Interface mutations in a nanobody designed against a bacterial GyrI-like protein

The starting design was a 126-residue nanobody (VHH), set against a bacterial GyrI-like small molecule binding domain-containing protein with all three CDR loops in contact. Every structure and outcome described here was a computational prediction, not an experimental result.

Target sequence: MKIYEPDDSLKTLYTSTKRKPFFVTVPRMNCIAFKGAGHPFQLACKTLFTLSYELKFGIARKTLDTDYAVSPMEVSWYLDKSTPQIAFSWTMMIVQPPFITAEHVRRAKMIAAEKGKRIDESRAEFSVIEGGRCVQAFHRGDYNRMNETLGTMIAFAQAHGLRHERYTHDVYLNDSRKTRTENLKTIMRLGVTGDCNRQTGGFCPREHEFA

Starting binder sequence: QVQLQESGGGLVQPGGSLRLSCAASGFTFSVSTMYWVRQAPEKGLEWVSTIILFLGETYYKDSVKGRFTVSRDNAKNTLYLQMNSLKPEDAAQYYCAKPKIYFGFGPVLDPDFIYRGQGTQVTVSS

Co-folded model of the target and the binder:
Amino acid sequence: MKIYEPDDSLKTLYTSTKRKPFFVTVPRMNCIAFKGAGHPFQLACKTLFTLSYELKFGIARKTLDTDYAVSPMEVSWYLDKSTPQIAFSWTMMIVQPPFITAEHVRRAKMIAAEKGKRIDESRAEFSVIEGGRCVQAFHRGDYNRMNETLGTMIAFAQAHGLRHERYTHDVYLNDSRKTRTENLKTIMRLGVTGDCNRQTGGFCPREHEFA
Amino acid sequence: QVQLQESGGGLVQPGGSLRLSCAASGFTFSVSTMYWVRQAPEKGLEWVSTIILFLGETYYKDSVKGRFTVSRDNAKNTLYLQMNSLKPEDAAQYYCAKPKIYFGFGPVLDPDFIYRGQGTQVTVSS
């Protein structure tokens, strides 16, 4: 049984506990995604983890002779300007190894439906995180204090002359239902852009985009 | 713990003005997303305005644009709503609100997903 391990560059994206903001580059990554608005997301979370474990056990181990660790849940938070109340929408994601394809995801959805799981696999889709340059910071503790960490990330981007994305991205390293508030662990990312001469063919970090 | 306290309501004639205040504590005010919402008798909550402090942006319900202005004083942790050219349909209990999670997701009009104070009454009558 082969073990897929992501390379060391990905470890910082999912394991760093550095509280002071710093720059990272998020690579292009395959994921499964569930879009929503309003109330979390327990159904979305259950759906994406159920499908992720079906991909691991029913596809990768069984037919590809390969094992790996299932990635944590991560969420992008978007300002939804299309509503009169200016509400936020969200995309929940679980990153998949690069050998997991859209066809594998379709098959995992069919298997979950056959098993009668209490999930909504029809709303889960194979997708790609395009990546780009981000400010990253670790947040320990209460989600209601994450604005403090976000403030430091914004100040860091501004001190470097960079504009930041209009939406935020969180990687949830532990389960809030099973974890004391003071022990919650979240990696926060904020995509950044700056002045770039696109006419010269120079590369500009892309905005975080859910494809 | 998050605390919000609205004040500044009262009785005013049509065309009049009021300034509402929202004293906030228990969170980092200067980077928060905040809302003004209102509730008329026997109606649900109605969204009035949003301020997204980390973007420096404000948004208003169409029916109040040009008449209402949101502002803040970060040193006092206070959010304001200046209401001009008041109409009878503006009469309501007014609340400031903060999402229960920092990132402002969820329906702002569902009390289960927001912190809000006791509100302050605005009455418009001739």

Residues were numbered sequentially along each chain, not by an antibody scheme. In CDR1, T28, V31 and S32 met a target helix at N147 and E148. In CDR2, F54 lay against target L150, I154 and H164, while E57 formed a salt bridge with target R166. CDR3 presented several aromatic side chains: Y102 hydrogen-bonded to target D170, F103 and F105 both touched target W77, and F113 rested on target H39. Framework residue W47 leaned on the target loop from P84 to I86.

1. Benchmarked against the starting design, the Y59F/Y115R mutant ranked about equally for predicted binding. In CDR2, Y59 had rested on target L79 and I86, and phenylalanine, which lacks only the hydroxyl, kept the L79 contact. In CDR3, Y115 had only grazed target N144, and arginine found no lasting partner. Neither tyrosine appeared essential in this pose, and the starting design remained the running best.

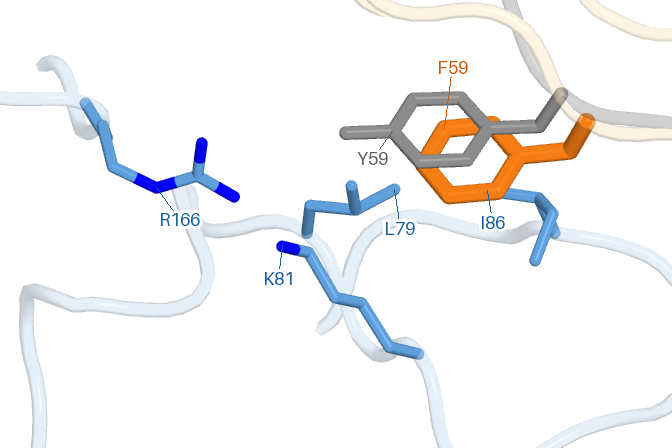
Binder mutation Y59F beside target L79, K81, I86 and R166, with the old side chain in gray, the new one in orange and target residues in blue. Throughout, dashed lines are the polar contacts of just the one model drawn; the text counts only contacts that most of the models share.

2. Introduced into CDR3, I101Q/Y102W was an essentially neutral change for predicted binding. Glutamine at 101 brushed target N144 as isoleucine had. Tryptophan at 102 kept the contact with target M146 and the hydrogen bond to D170, while exchanging target N147 and M188 for L150 and T168. Both tyrosine and tryptophan combine an aromatic face with a hydrogen-bond donor, which may explain the tolerance. The pair was not retained.

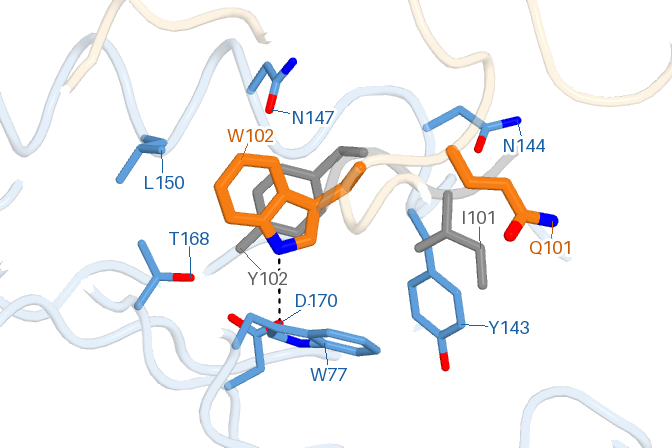
Binder mutations I101Q/Y102W with target W77, Y143, N144, N147, L150, T168 and D170.

3. Binding to the target under P107F was predicted to improve. The CDR3 proline had only skimmed target G38 and H39. In a shifted pose, phenylalanine lay against target L79 and A87, and its backbone hydrogen-bonded to that of A87. Binder F105 gained target L150, I154 and H164, although binder W47, L55 and Y59 each gave up a contact. Replacing proline frees the backbone as well as adding a larger nonpolar surface, and either could have helped the loop settle. This mutant became the running best.

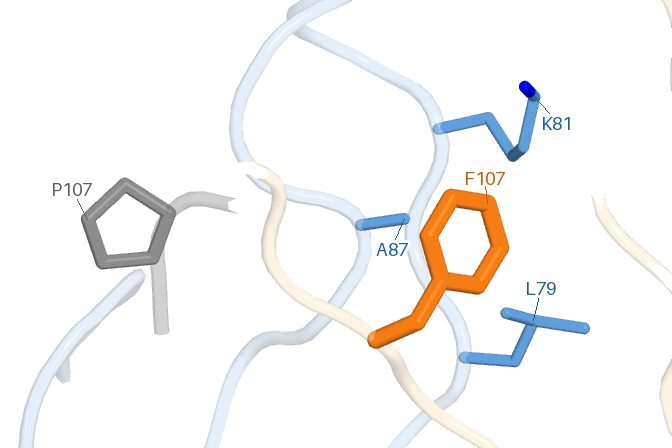
Binder mutation P107F near target L79, K81 and A87, with the old binder superimposed on the new pose.

4. The F105A mutant was expected to bind less strongly than the running best. The CDR3 phenylalanine had occupied a site lined by target L150, I154, H164, R166, Y167, T168 and L190, whereas alanine touched only target F88. The pose moved, and despite some new contacts elsewhere, binder F107 lost its hold on target L79 and A87. A methyl group was probably too small to anchor the loop in this partly hydrophobic site, and F105 was kept.

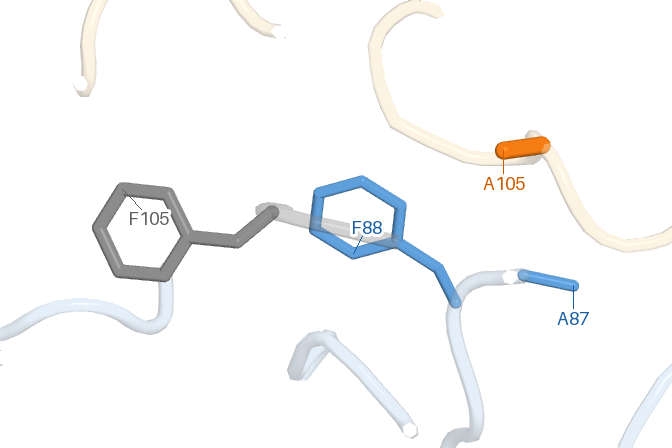
Binder mutation F105A near target A87 and F88, with the old binder superimposed on the new pose.

5. Compared with the running best, the F113R mutant ranked lower for predicted binding. The CDR3 ring had rested on target H39, but arginine made no persistent contact. The binder also repositioned: W47, F54 and L55 gained contacts, while F105 withdrew from target L150, I154 and H164. A flexible, charged side chain seemed a poor substitute for nonpolar contact with the histidine, and the mutation was set aside.

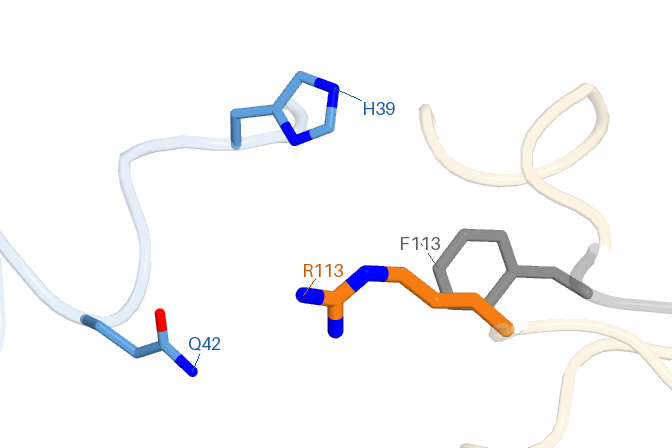
Binder mutation F113R beside target H39 and Q42.

6. Introduced at the same position, F113L was a roughly neutral change for computed binding. Leucine lay against target H39 as phenylalanine had. Together with the arginine result, this suggested that the position favored a hydrophobic side chain in this pose but did not require an aromatic one. The running best kept F113.

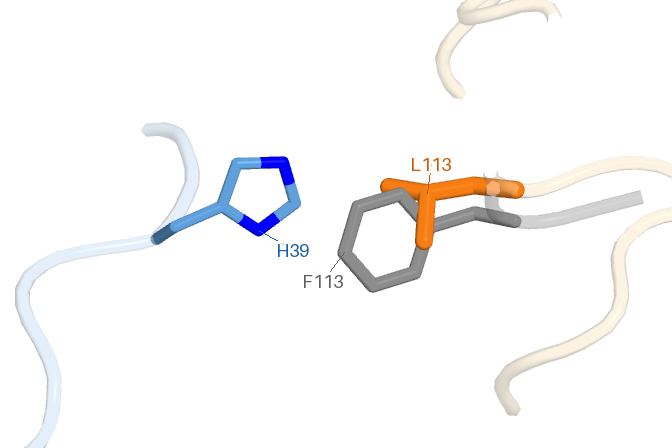
Binder mutation F113L beside target H39.

7. Predicted binding under G56Q was more or less preserved. Neither glycine nor glutamine at this CDR2 position engaged the target consistently, so the added polar side chain apparently had little to gain or disturb. The mutation was not carried forward.

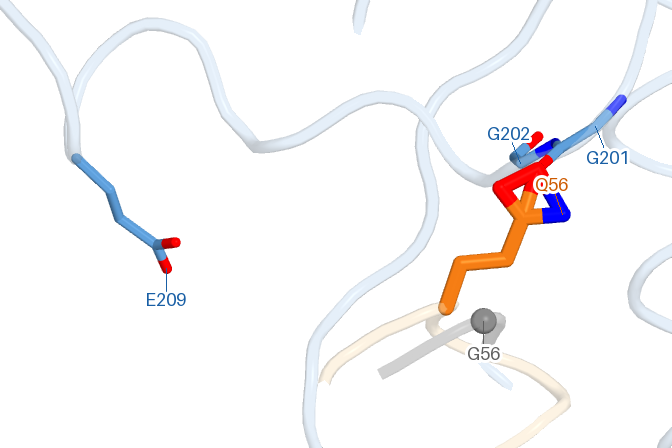
Binder mutation G56Q with target G201, G202 and E209.

8. The F103G mutant was predicted to bind more strongly than the running best. The CDR3 phenylalanine had pressed against target W77 and F88, whereas glycine only lightly touched target W77, M146, D170 and Y172. The pose changed, bringing binder I101 onto target Y143 and N144 and binder W47 onto target Q85. Meanwhile binder Y102 left target M146 and N147, and binder F105 left target I154. The contacts at 103 did not themselves explain the gain, but less bulk or a more pliable backbone may have let neighboring residues fit better. F103G joined P107F in the running best.

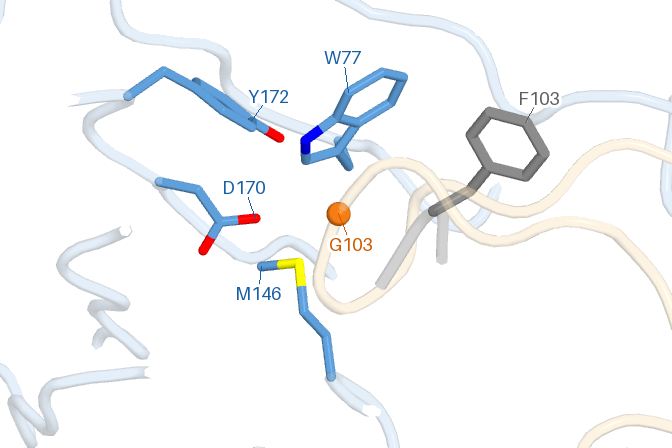
Binder mutation F103G near target W77, M146, D170 and Y172, with the old binder superimposed on the new pose.

9. Benchmarked against the running best, the Y59D/P99A mutant ranked higher for predicted binding. Binder Y59 had by now lain against target K81 and P84, and the shorter aspartate only grazed K81 and T83. In CDR3, alanine at 99 brushed target N144 as proline had. Elsewhere, binder K98 gained a hydrogen bond to the target N144 backbone and binder F105 reached target L190, while binder L109 and F113 lost target Q85 and H39, respectively. A negative charge near target K81 or a less constrained CDR3 could have contributed, but neither mutation was tested alone. Both were carried forward.

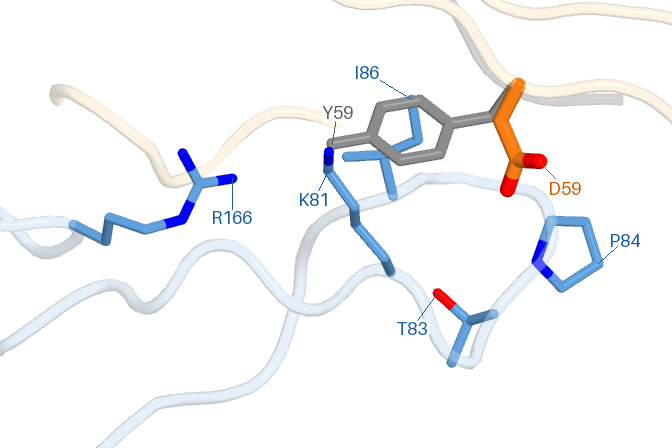
Binder mutation Y59D with target K81, T83, P84, I86 and R166.

10. Introduced into this binder, Y115N made little difference to predicted binding. In the running best, this CDR3 tyrosine had both leaned on target N144 and hydrogen-bonded to it, and asparagine kept neither interaction. The loss may have been tolerated because binder K98 and I101 also held that target residue. Y115 stayed in place.

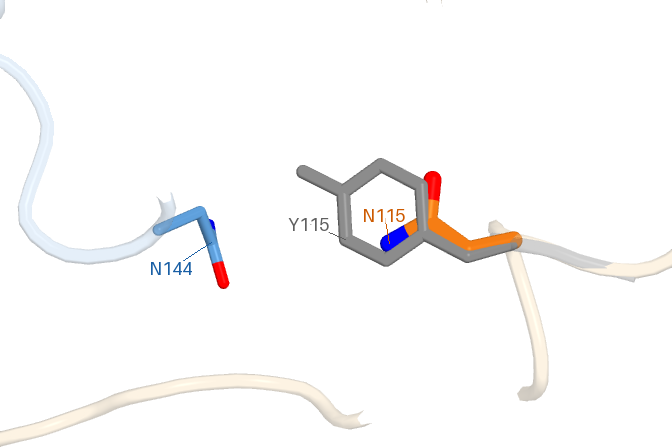
Binder mutation Y115N beside target N144.

11. Modelled binding under F105Y was severely impaired. The phenylalanine had sat among target W77, L79, L150, R166, Y167, T168 and L190, with a backbone hydrogen bond to T168. In a shifted pose, tyrosine lay against only target W77 and F88 and hydrogen-bonded to the backbone of target R166. Binder K98, Y102 and F107 also lost contacts, although binder F113 returned to target H39. Burying a hydroxyl is costly without a well-placed partner, and satisfying this one plausibly displaced the ring. The mutant was discarded.

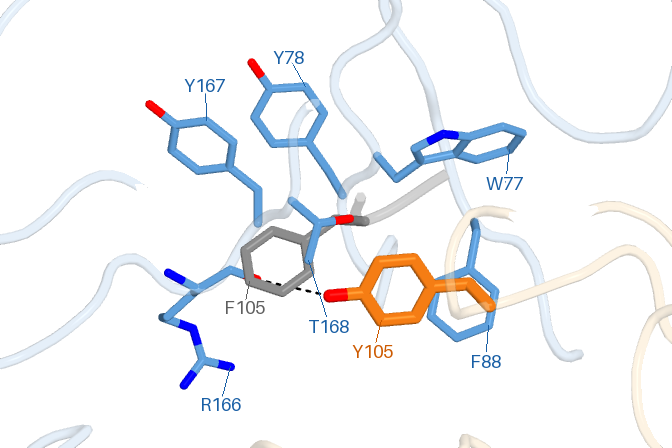
Binder mutation F105Y near target W77, Y78, F88, R166, Y167 and T168, with the old binder superimposed on the new pose.

12. The T28N/E57Y mutant was computed to bind less strongly than the running best. In CDR1, asparagine stayed against target E148 but lacked the hydrogen bond that threonine had made. In CDR2, tyrosine replaced the salt bridge to target R166 with a glancing contact, and binder F105 also lost target L190. The missing polar interactions were a likely cause, although the effects of the two mutations could not be separated. Neither was kept.

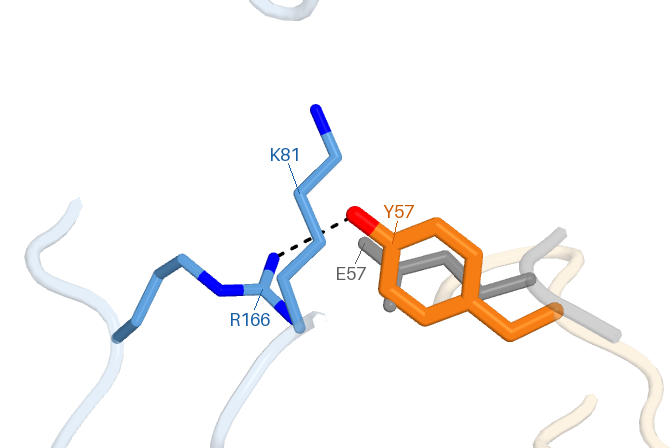
Binder mutation E57Y beside target K81 and R166.

13. Set against the running best, the I101L/F107V mutant ranked far lower for predicted binding. Leucine at 101 kept target N144 and N147, including the backbone hydrogen bond to N144, but lost target Y143. Valine at 107 no longer reached target L79 and merely skimmed F88. The pose shifted, and binder K98, Y102 and F105 lost contacts too. Altered branching at one CDR3 position, reduced size at the other, or both may have unsettled the loop. The running best was unchanged.

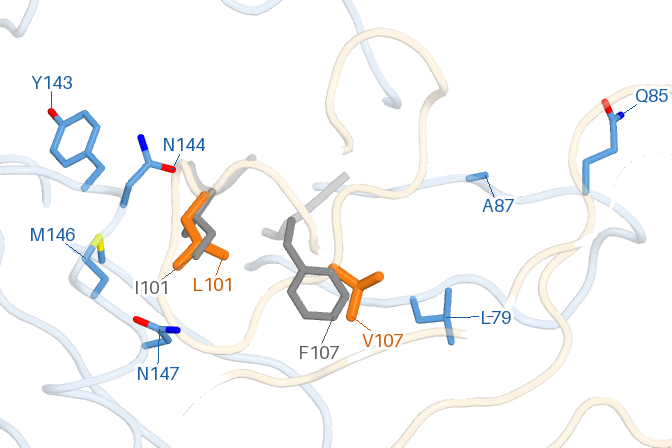
Binder mutations I101L/F107V with target L79, Q85, A87, Y143, N144, M146 and N147.

14. Introduced together, E57W/Y102L amounted to a major setback for predicted binding. Binder E57 had paired with target R166. Binder Y102 had nestled among target H39, F41, W77 and F88, with a hydrogen bond to H39 and a backbone hydrogen bond to target Y172. The mutant could not be placed reliably on the target, so its contacts were unknown. Tryptophan lacks the charge of glutamate, and leucine lacks the ring and hydroxyl of tyrosine, so either mutation could have been damaging. Both were rejected.

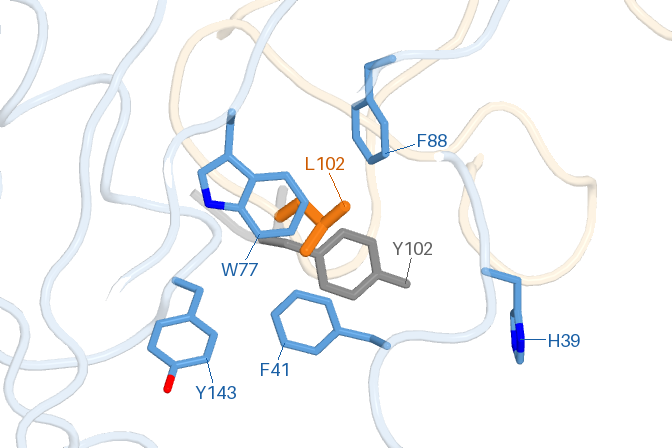
Binder mutation Y102L with target H39, F41, W77, F88 and Y143.

15. Binding to the target under Y35T was predicted to be impaired. This CDR1 tyrosine had made only marginal contact with target Q85, and threonine made no steady contact, a difference that hardly explained the result. However, binder S32 and K98 lost their hydrogen bonds to target N147 and N144, respectively, and binder Y102 parted from target F88. The tyrosine may therefore have supported the binding loops from within the nanobody. It was retained.

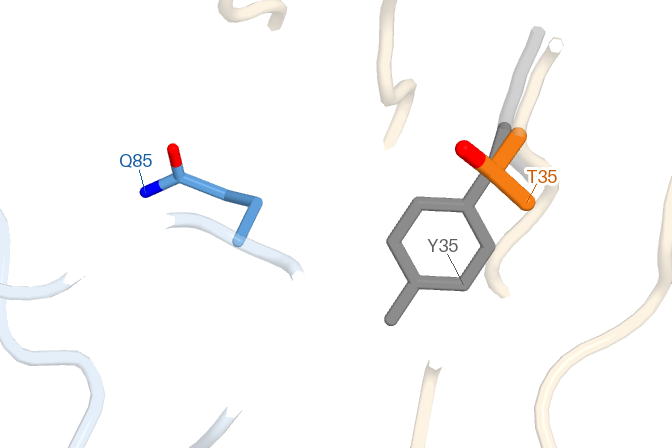
Binder mutation Y35T beside target Q85.

The best design overall was mutant 9, which carried Y59D/P99A/F103G/P107F. It ranked far above the starting design for predicted binding, and its interface was modelled with confidence.

Final binder sequence: QVQLQESGGGLVQPGGSLRLSCAASGFTFSVSTMYWVRQAPEKGLEWVSTIILFLGETDYKDSVKGRFTVSRDNAKNTLYLQMNSLKPEDAAQYYCAKAKIYGGFGFVLDPDFIYRGQGTQVTVSS

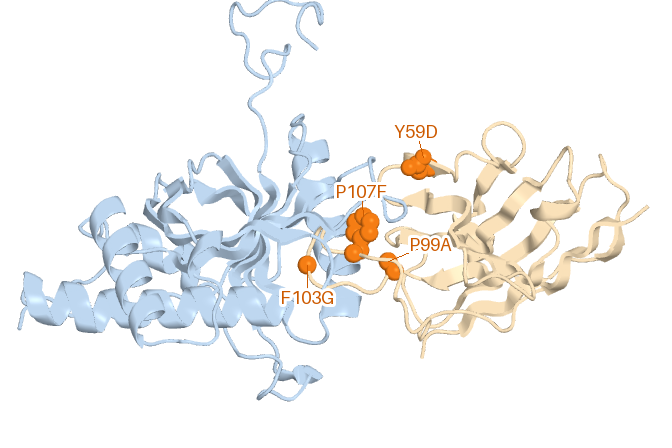
The final complex, with the target in pale blue, the binder in pale orange and the side chains that differ from the start as orange spheres.

Taken together, the predictions favored an interface carried mainly by CDR3. Binder position 105 called for phenylalanine in the site around target W77, L150, Y167 and L190, where alanine seemed too small and tyrosine too polar or too long. Position 107 favored a large hydrophobic ring against target L79, and position 103 did better as glycine than as phenylalanine. Binder Y102 sat in the aromatic cluster of target H39, F41, W77 and F88, and binder I101 lay on the target helix at Y143, although both were only ever mutated alongside another residue.

Around this core, the favored design kept an acidic side chain at 57 for target R166, a hydrogen-bonding threonine at 28 for target E148, and tyrosine at 35 as a probable support. D59 and A99 were favored as a pair. Binder positions 56 and 115 tolerated the changes tried, and 113 accepted leucine but fared worse with arginine. The predictions argued against shrinking F105 or adding a hydroxyl to it, against replacing Y35 with threonine, and against the paired changes that removed the charge at 57 or reshaped I101 and F107.